Client: The target is a Mov34/MPN/PAD-1 family protein from Longimicrobium sp.

Target sequence: MTDLLTVRRVLLPRELADATRDSLRVAGEQGCEGMALWAGVQDGERFDIHAMIVPEQKAARGSGGLLVAVGADELFRLNRWLFEHRLRLIAQIHSHPTEAYHSETDDAFPIMAQAGGFSLVLPDFAARGFDLEDVAVYRLSEDRGWVLQTRDEVLRTFIITEV

Starting binder: DKEILKRMDELHNAIMKLLDEPDPEGFEEEFIKFYNEYIKILKEFDVYSVDKFLEQQKELFDKYSKIYDILKAEKDQ

Predicted starting complex, target first:
Amino acid sequence: MTDLLTVRRVLLPRELADATRDSLRVAGEQGCEGMALWAGVQDGERFDIHAMIVPEQKAARGSGGLLVAVGADELFRLNRWLFEHRLRLIAQIHSHPTEAYHSETDDAFPIMAQAGGFSLVLPDFAARGFDLEDVAVYRLSEDRGWVLQTRDEVLRTFIITEV
Amino acid sequence: DKEILKRMDELHNAIMKLLDEPDPEGFEEEFIKFYNEYIKILKEFDVYSVDKFLEQQKELFDKYSKIYDILKAEKDQ
């Protein structure tokens, strides 16, 4: 069993970062929060993101958690897809209307439920480009819930690759 | 594995049928049976860290079951 808590570096292709923001922006243009997921492969302390996934989701105006926005049927399909492709989730990404932080609902109803996984929140309905300095990043601990990562931790952990 | 994917599909469909058309009698026992088998597959093949995610699925299931019971009682005259 590979432990996500051992991950120290997450390689994020620029194309997937931009695609994630663009996907969330579609909902944001309608005044709604959107979400996406990142999946990939772990090799020791390195995690390579291979896919950005946009599950079927309800458009929501800042209330329910991600689990509520994505229904049970879609979650079963996600599990099947991950198994079939031998990929693991590393992160959930969603947008907020203004400030980027985890609400109580975000804490209670995540899709990313494995310790060592990440939750990223983009501000301003994803109106900004994808920039790690603007994004709030939380990591799920074994016993302290979602822990806000410092800017230095984020910049050391997430390596955006250009090719 | 084709057989594991097939069983995942069967469990997915079985659980969704219970959520969509819950039968008050035997409903909880059948759900727990299918849920436990599904969790076993996920743990064995390391697809998810299943504990919290699937606990939240149980909570959603319980919510649907309670709503269904209320609506069925009102509809039955």
């Amino acid at each position: 069993m590979t432990d996500l808590l051992t991950v120290r570096r997450v390689l994020l292709p620029r194309e997937l970062a931009d695609a994630t923001r663009d996907s969330l922006r579609v909902a944001g243009e309608q005044g709604c929060e959107g979400m996406a997921l990142w999946a990939g492969v772990q090799d020791g302390e390195r995690f390579d993101i291979h896919a950005m996934i946009v599950p079927e989701q309800k458009a929501a105006r800042g209330s329910g958690g991600l689990l509520v926005a994505v229904g049970a049927d879609e979650l079963f399909r996600l599990n099947r897809w991950l198994f079939e492709h031998r990929l693991r989730l590393i992160a959930q990404i969603h947008s907020h209307p203004t400030e980027a932080y985890h609400s109580e609902t975000d804490d209670a109803f995540p899709i990313m439920a494995q310790a060592g996984g990440f939750s990223l929140v983009l501000p301003d309905f994803a109106a900004r480009g994808f920039d790690l300095e603007d994004v709030a990043v939380y990591r799920l601990s074994e016993d302290r819930g979602w822990v806000l990562q410092t800017r230095d931790e984020v910049l050391r952990t997430f390596i955006i690759t250009e090719v | 594995d084709k057989e594991i994917l097939k069983r995942m599909d069967e469990l997915h469909n079985a659980i969704m049928k219970l959520l969509d058309e819950p039968d008050p009698e035997g409903f909880e026992e059948e759900f727990i049976k299918f849920y436990n088998e599904y969790i076993k597959i996920l743990k064995e093949f390391d697809v998810y860290s299943v504990d919290k995610f699937l606990e939240q699925q149980k909570e959603l299931f319980d919510k649907y079951s309670k709503i269904y019971d209320i609506l069925k009682a009102e509809k039955d005259q």

Consultant: All structures here are computed, as is the direction of each change in binding, and no measurement confirms them.

Client: What happens in the first trial, with the binder's Asp9 to Glu and Leu42 to Met?

Consultant: Predicted binding is greatly reduced. At the start, Asp9 in helix 1 forms a salt bridge with the target's Arg80, and Leu42 in helix 2 rests against its Asn79. The swaps keep the charge and the hydrophobicity but lengthen both side chains. The binder no longer docks reliably, and neither swap can be singled out.

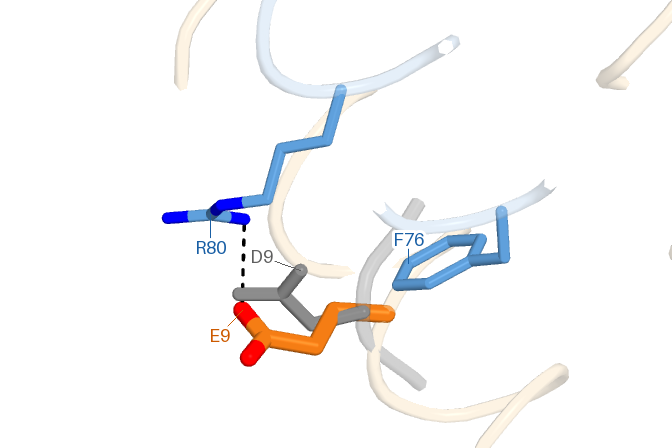
Asp9 to Glu near Phe76 and Arg80, with the old side chain gray, the new one orange and target residues blue. Only one of the repeated predictions is pictured each time, with dashes for its possible hydrogen bonds; the text follows the consensus of the predictions, so the two can differ.

Client: What about Ser49 to Lys, in the binder's loop?

Consultant: That is computed to be strongly unfavorable. Ser49 has no lasting contact with the target, yet with a long, positive lysine there, the binder's placement becomes uncertain. The contacts don't explain why.

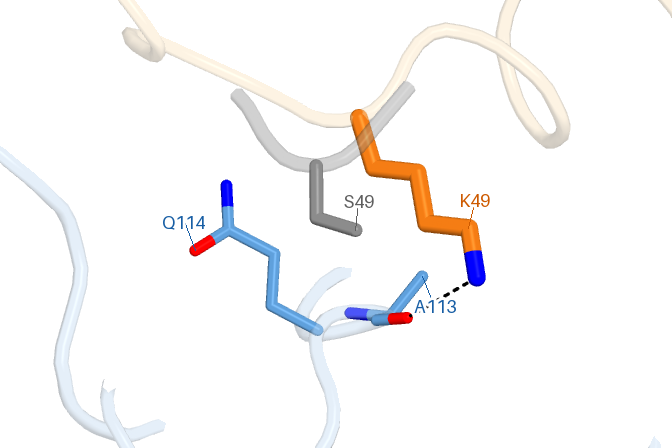
Ser49 to Lys, beside the target's Ala113 and Gln114.

Client: And Ile15 to Asn with Phe53 to His?

Consultant: The pair is expected to hurt badly. Ile15 in helix 1 lies against the target's Phe76, and Phe53 in helix 3 against its Leu67 and Leu75. No dependable binding arrangement remains. Both swaps put polar groups against oily surfaces, a plausible cost, though their shares are unknown.

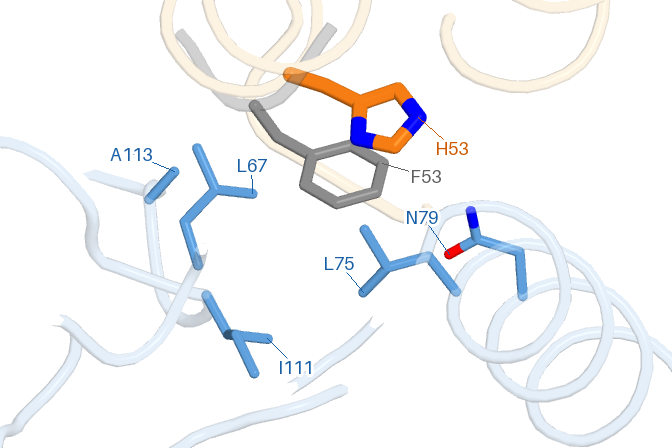
Phe53 to His, with the target's Leu67, Leu75, Asn79, Ile111 and Ala113.

Client: How does the binder fare with Leu5 to Val and Met16 to Leu?

Consultant: The predicted effect is sharply negative. In helix 1, Leu5 meets the target's Arg80, Phe83 and Glu84, while Met16 meets its Ala72, Asp73 and Phe76. The variant finds no trustworthy fit. Shorter, branched replacements may suit these surfaces poorly, but either swap could be responsible.

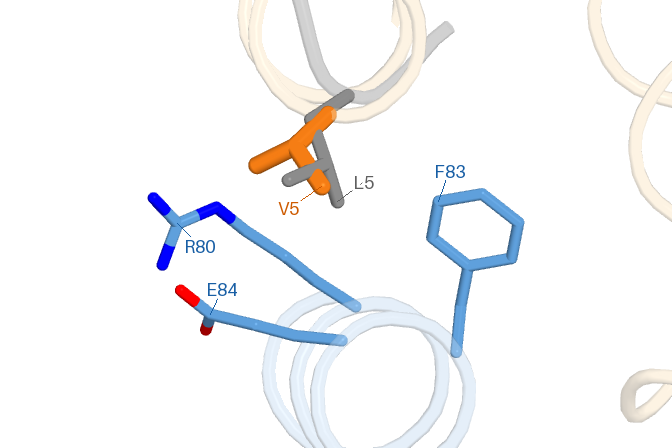
Leu5 to Val, facing the target's Arg80, Phe83 and Glu84.

Client: What comes of Asn36 to Ile and Gln57 to Met?

Consultant: Predicted binding is improved, and both swaps enter the working design. Position 36 in helix 2 makes no steady target contact either way. In helix 3, Gln57 only grazes the target's Ala72, whereas Met57 settles against Ala72 and Phe76. The binder's Gln56 also reaches the target's Leu75, while Met16 leaves Ala72. A flexible, nonpolar methionine plausibly suits this hydrophobic patch, though its contribution isn't isolated.

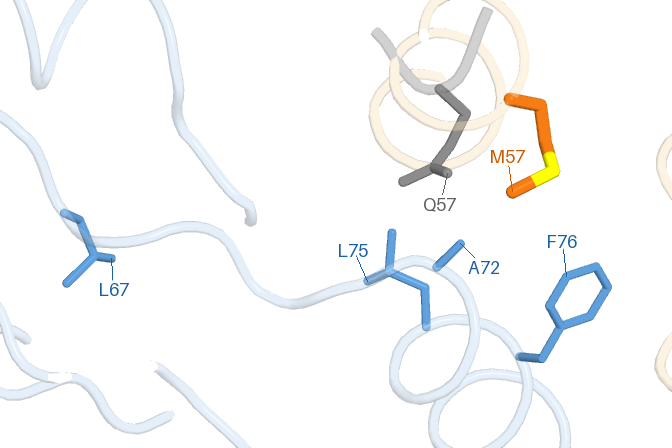
Gln57 to Met, with the target's Leu67, Ala72, Leu75 and Phe76.

Client: On that working design, what does Tyr68 to Phe do?

Consultant: It is computed to be very unfavorable. The swap removes a hydroxyl in helix 3, where neither residue holds on to the target. Elsewhere, the binder's Asp46 loses its salt bridge to Arg88, Gln56 leaves Leu75, Tyr48 trades Ile111 for Gln114, and Met8 gains Arg80. The effect appears indirect, perhaps through the way the binder's helices sit together.

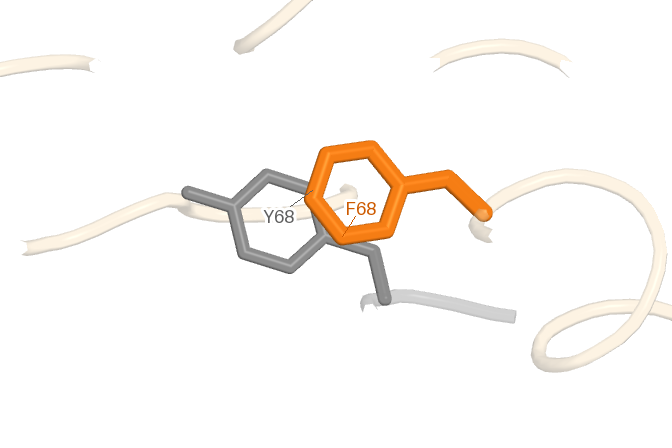
Tyr68 to Phe, with no target residue near enough to draw.

Client: Suppose Phe53 goes to Tyr and Ile70 to Glu.

Consultant: Predicted binding drops steeply, and the complex can't be modelled with confidence. Phe53 at this point contacts the target's Leu75 and Phe76, while Ile70, further along helix 3, has no regular target partner. A hydroxyl may be costly on that nonpolar patch, or the new charge may disturb the binder itself.

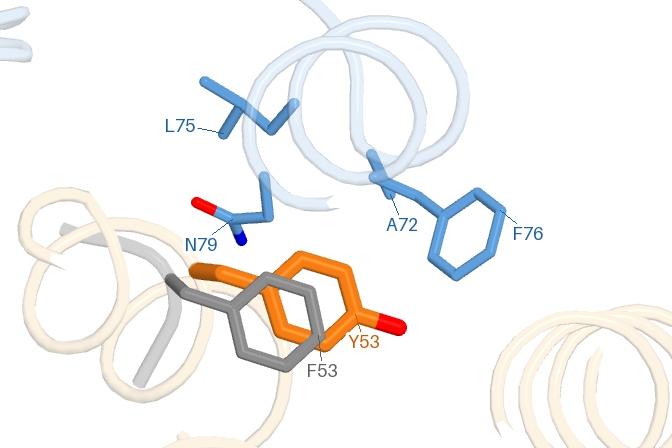
Phe53 to Tyr, near the target's Ala72, Leu75, Phe76 and Asn79.

Client: What about Glu28 to Thr, in helix 2?

Consultant: The predicted effect is negative. Neither residue engages the target, but the binder's Met57 loses touch with the target's Phe76. Threonine generally favors helices less than glutamate does, so a change in the helix is one possible cause.

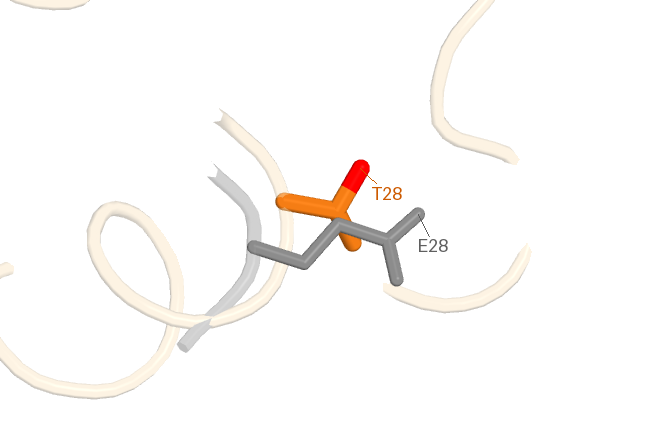
Glu28 to Thr, with no target residue within drawing range.

Client: And Pro22 to Phe, at the end of helix 1?

Consultant: This is expected to help greatly, and it joins the working design. Neither residue makes a steady target contact, but the binder shifts position. Its Met8 moves from the target's Asn79 to Phe76 and Arg80, and His12 lies against Asp73, while Ile15 and Tyr38 let go of Phe76. Replacing a rigid proline may let the helices reseat, which would make the gain indirect.

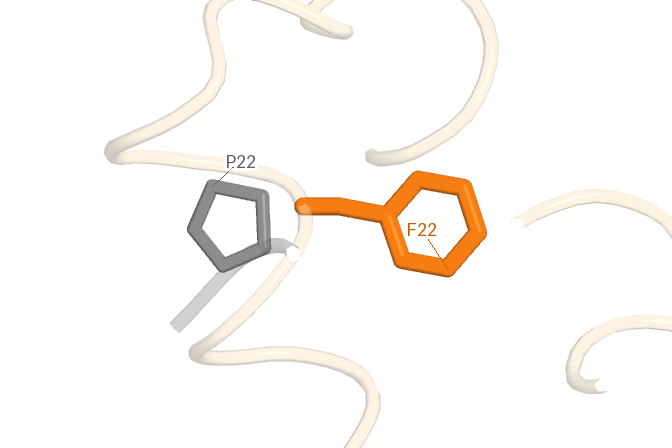
Pro22 to Phe, with the old binder laid onto the new pose and no target residue close enough to draw.

Client: With Phe22 in place, what does Ile4 to Met do?

Consultant: Predicted binding is essentially unchanged, so Ile4 stays. Both side chains lean on the target's Phe83 from helix 1, though the binder's Met8 loses Arg80. Either nonpolar shape seems adequate against that ring.

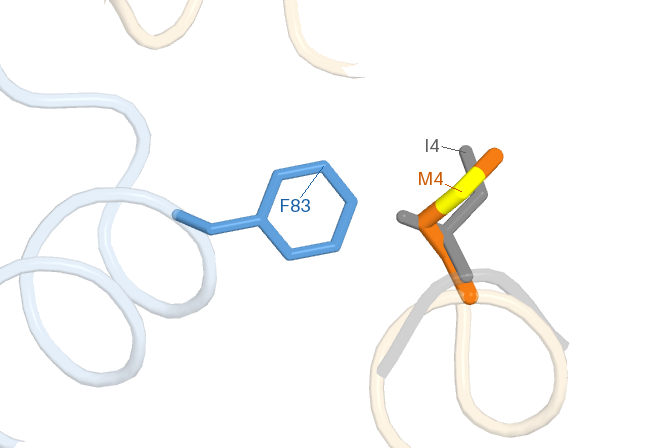
Ile4 to Met, against the target's Phe83.

Client: How about Asp9 to Thr with Leu42 to Phe?

Consultant: Together they are computed to be unfavorable. Thr9 replaces the salt bridge to the target's Arg80 with a hydrogen bond. Phe42 keeps what Leu42 now has: contact with the target's Ala72, Leu75 and Phe76, and a backbone hydrogen bond to Asn79. However, the binder's Met8 loses Phe83, Lys43 loses Leu75 and Met57 loses Phe76. The bulkier ring may displace its neighbors, though Thr9 could also contribute.

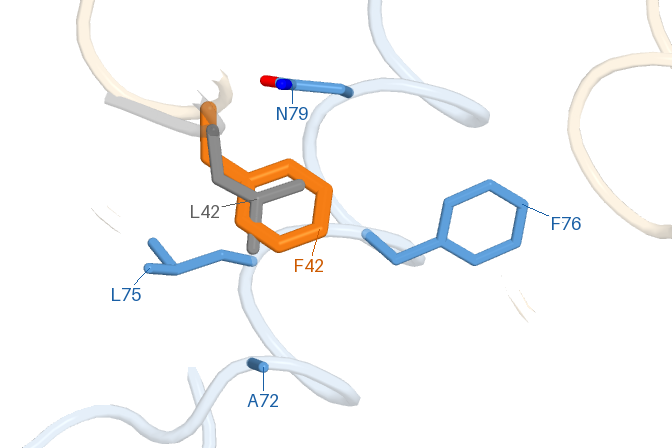
Leu42 to Phe, among the target's Ala72, Leu75, Phe76 and Asn79.

Client: What does Ser49 to Lys do on the current working design?

Consultant: The predicted effect is about neutral, and Ser49 is kept. Neither side chain forms a persistent target contact. The same swap carries a heavy predicted penalty in the starting binder, so its effect seems to depend on the surrounding sequence and pose.

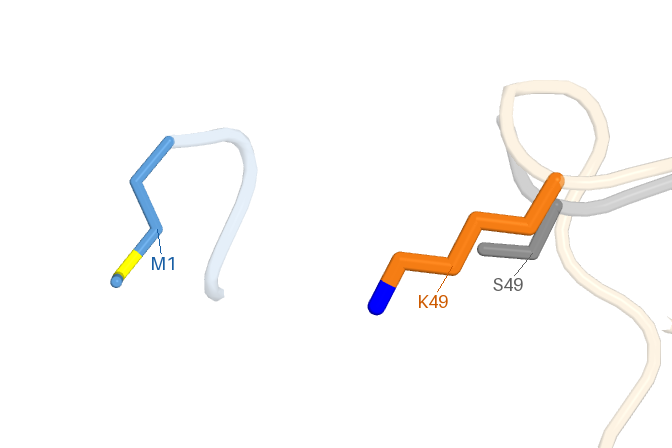
Ser49 to Lys, near the target's Met1.

Client: And Met16 to Asn with Lys43 to Gln?

Consultant: Predicted binding stays about level, and neither is adopted. Asn16 exchanges methionine's contact with the target's Ala72 for a hydrogen bond to Asp73. In helix 2, Gln43 keeps lysine's hydrogen bond to the target's Pro110 backbone but gives up Leu75 and Ile111. The binder's Met8 also loses Phe83. The new polar contact may offset the lost packing.

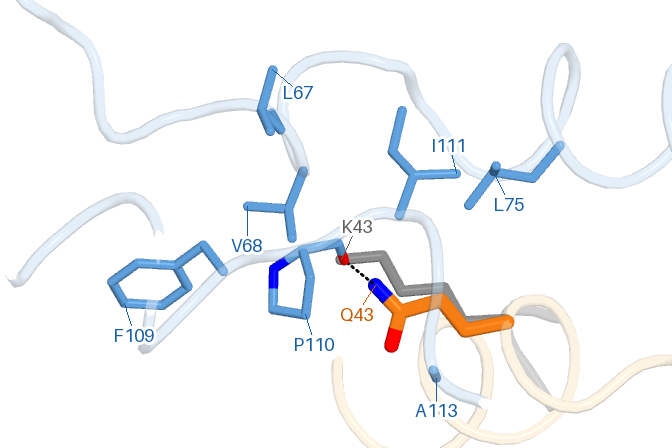
Lys43 to Gln, with target residues including Leu75, Pro110 and Ile111.

Client: What follows from Ser49 to Leu and Phe53 to Val?

Consultant: They are expected to hurt a great deal. Leu49 brushes the target's Ile111, where serine had no partner. Phe53 by now only skims the target's Asn79, while Val53 contacts Leu75. The binder shifts, with Met8 returning from Phe76 to Asn79, Ile15 regaining Phe76, His12 packing less on Asp73, and Met16 moving from Ala72 to Asp73. This partly reverses the rearrangement seen with Phe22, which may explain the loss, though either swap could drive it.

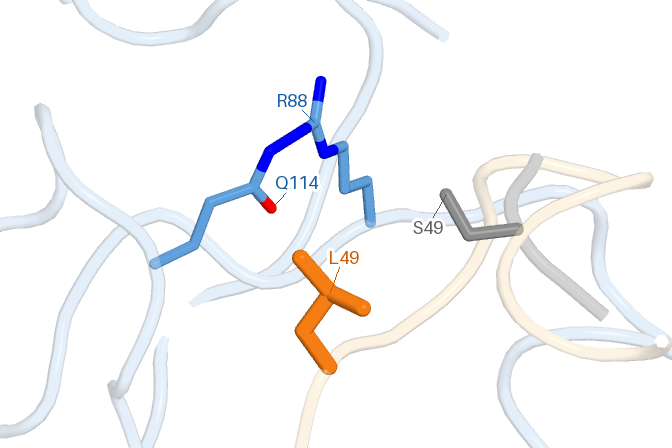
Ser49 to Leu near the target's Arg88 and Gln114, with the old binder laid onto the new pose.

Client: What about Asp46 to Trp, in the loop?

Consultant: Predicted binding hardly moves, so Asp46 remains. Aspartate forms a salt bridge with the target's Arg88 and touches Gln114. Tryptophan keeps neither contact, while the binder's Val47 picks up the target's Leu82. The salt bridge seems dispensable, or the added packing compensates.

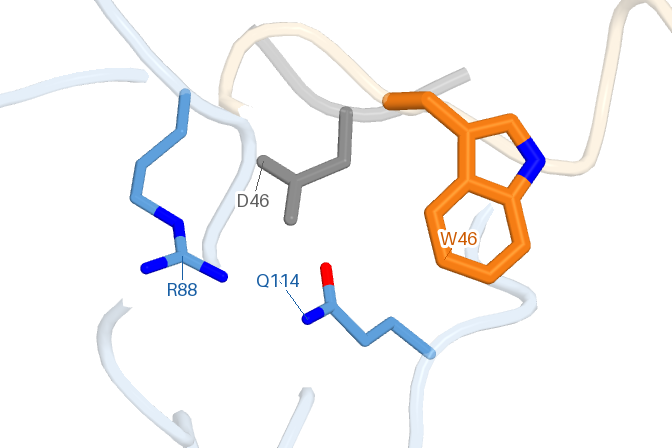
Asp46 to Trp, beside the target's Arg88 and Gln114.

Client: And Leu5 to Gln?

Consultant: It is computed to make little difference and isn't carried forward. Gln5 still lies along the target's Arg80 and Phe83, drops Glu84 and adds a hydrogen bond to Arg80. That partly polar surface apparently accepts an amide with enough reach.

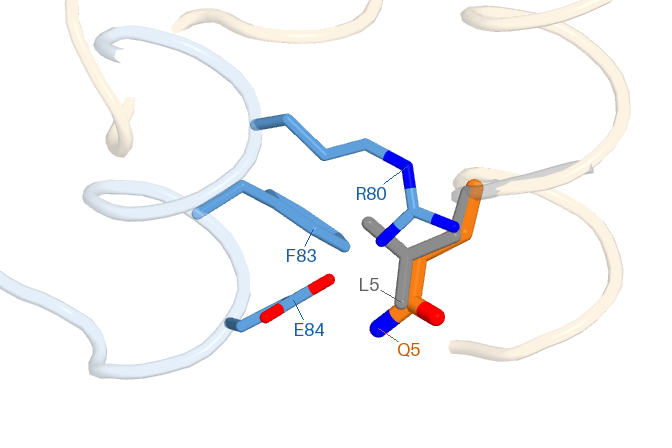
Leu5 to Gln, with the target's Arg80, Phe83 and Glu84.

Client: What does Asp9 to His do?

Consultant: The predicted effect is close to nil, and Asp9 stays. Histidine forfeits the salt bridge but hydrogen-bonds to the target's Arg80 and lies against both Arg80 and Phe76. The binder's Met8 loses Arg80 and Phe83, and Met57 loses Phe76. A negative charge therefore doesn't seem essential here.

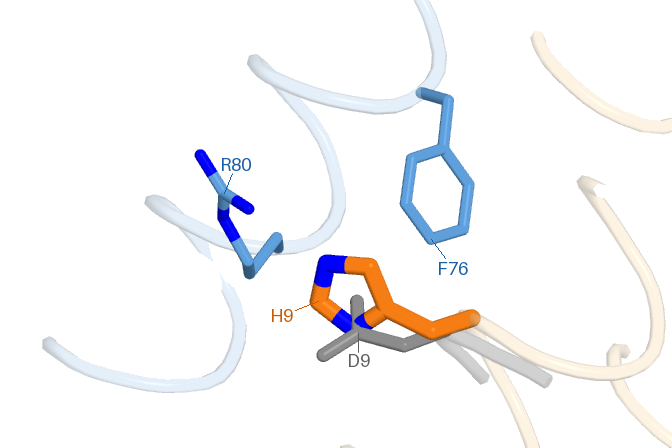
Asp9 to His, near the target's Phe76 and Arg80.

Client: How about Ile4 to Ser with Leu42 to Phe?

Consultant: Predicted binding is reduced. Ser4 still touches the target's Phe83. Phe42 contacts Leu75, Phe76 and Asn79 but lacks leucine's Ala72 contact and backbone hydrogen bond. The binder's Met16 also loses Ala72, and Lys43 loses Leu75 and Ile111. Both trials containing Phe42 are computed to be unfavorable and both part Lys43 from Leu75, which suggests crowding, although Phe42 never appears alone.

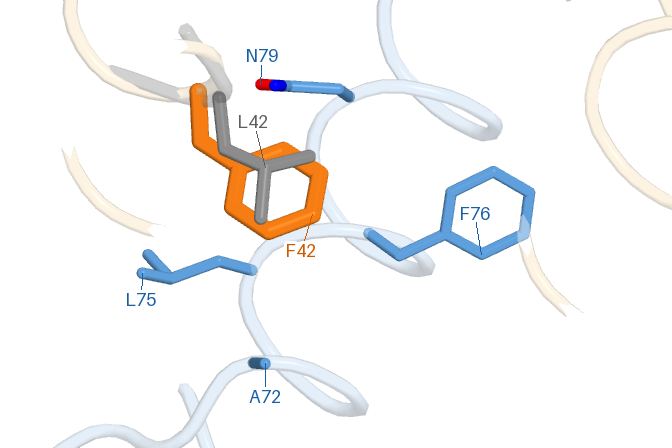
Leu42 to Phe, set against the target's Ala72, Leu75, Phe76 and Asn79.

Client: And Leu42 to Ser?

Consultant: Predicted binding is roughly unchanged, so Leu42 is retained. Serine gives up the target's Ala72 and Phe76 but keeps Leu75 and the backbone hydrogen bond to Asn79. This position seems to tolerate less bulk more readily than extra bulk.

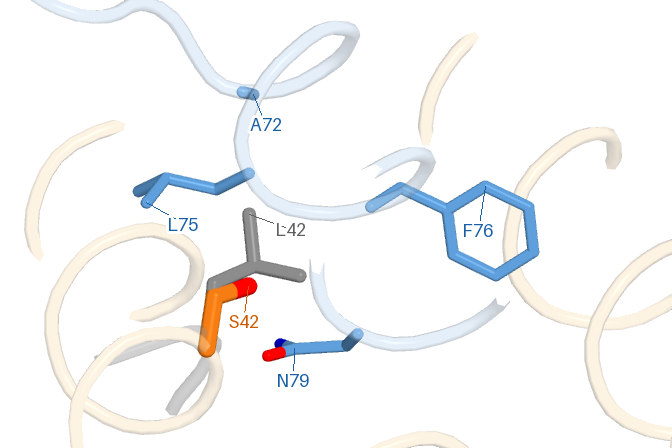
Leu42 to Ser, with the target's Ala72, Leu75, Phe76 and Asn79.

Client: Which design comes out best overall?

Consultant: It is the working design carrying Asn36 to Ile, Gln57 to Met and Pro22 to Phe. Its predicted binding is far better than at the start, and its interface is modelled with confidence.

Its sequence: DKEILKRMDELHNAIMKLLDEFDPEGFEEEFIKFYIEYIKILKEFDVYSVDKFLEQMKELFDKYSKIYDILKAEKDQ

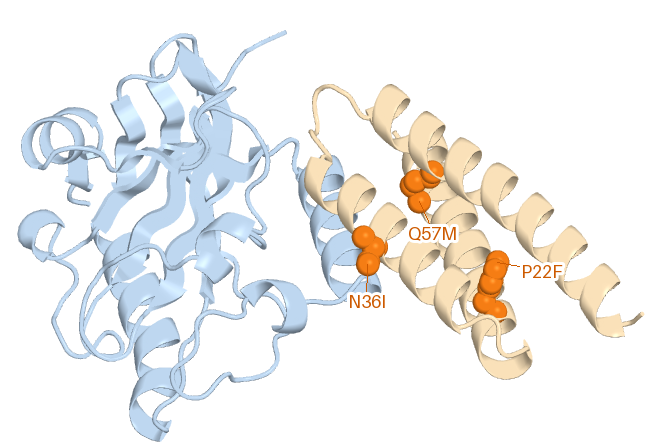
The final complex, with the target pale blue, the binder pale orange and side chains that differ from the start as orange spheres.

Client: So what does this target want from a binder?

Consultant: The predictions favor nonpolar cover over the target's Ala72, Leu75, Phe76 and Phe83. The binder's Ile4, Leu5, Met8, Phe45, Val47 and Val50 surround Phe83. Met8, Leu42 and Met57 meet Phe76, while Met16, Tyr35, Tyr38, Ile39 and Leu42 gather at Ala72, the last two also covering Leu75. Many of these are never swapped, so their roles rest on modelled contacts alone.

Polar partners complete the interface: the binder's His12 with Asp73, Asp9 with Arg80, Lys43 with the Pro110 backbone and Asp46 with Arg88. Either salt bridge can go at little predicted cost, and position 5 accepts leucine or glutamine.

The predictions also favor keeping Phe22, Glu28 and Tyr68, which seem to act without gripping the target. They argue against side chains larger than leucine at 42 and against replacing Phe53, although both cautions come from paired swaps.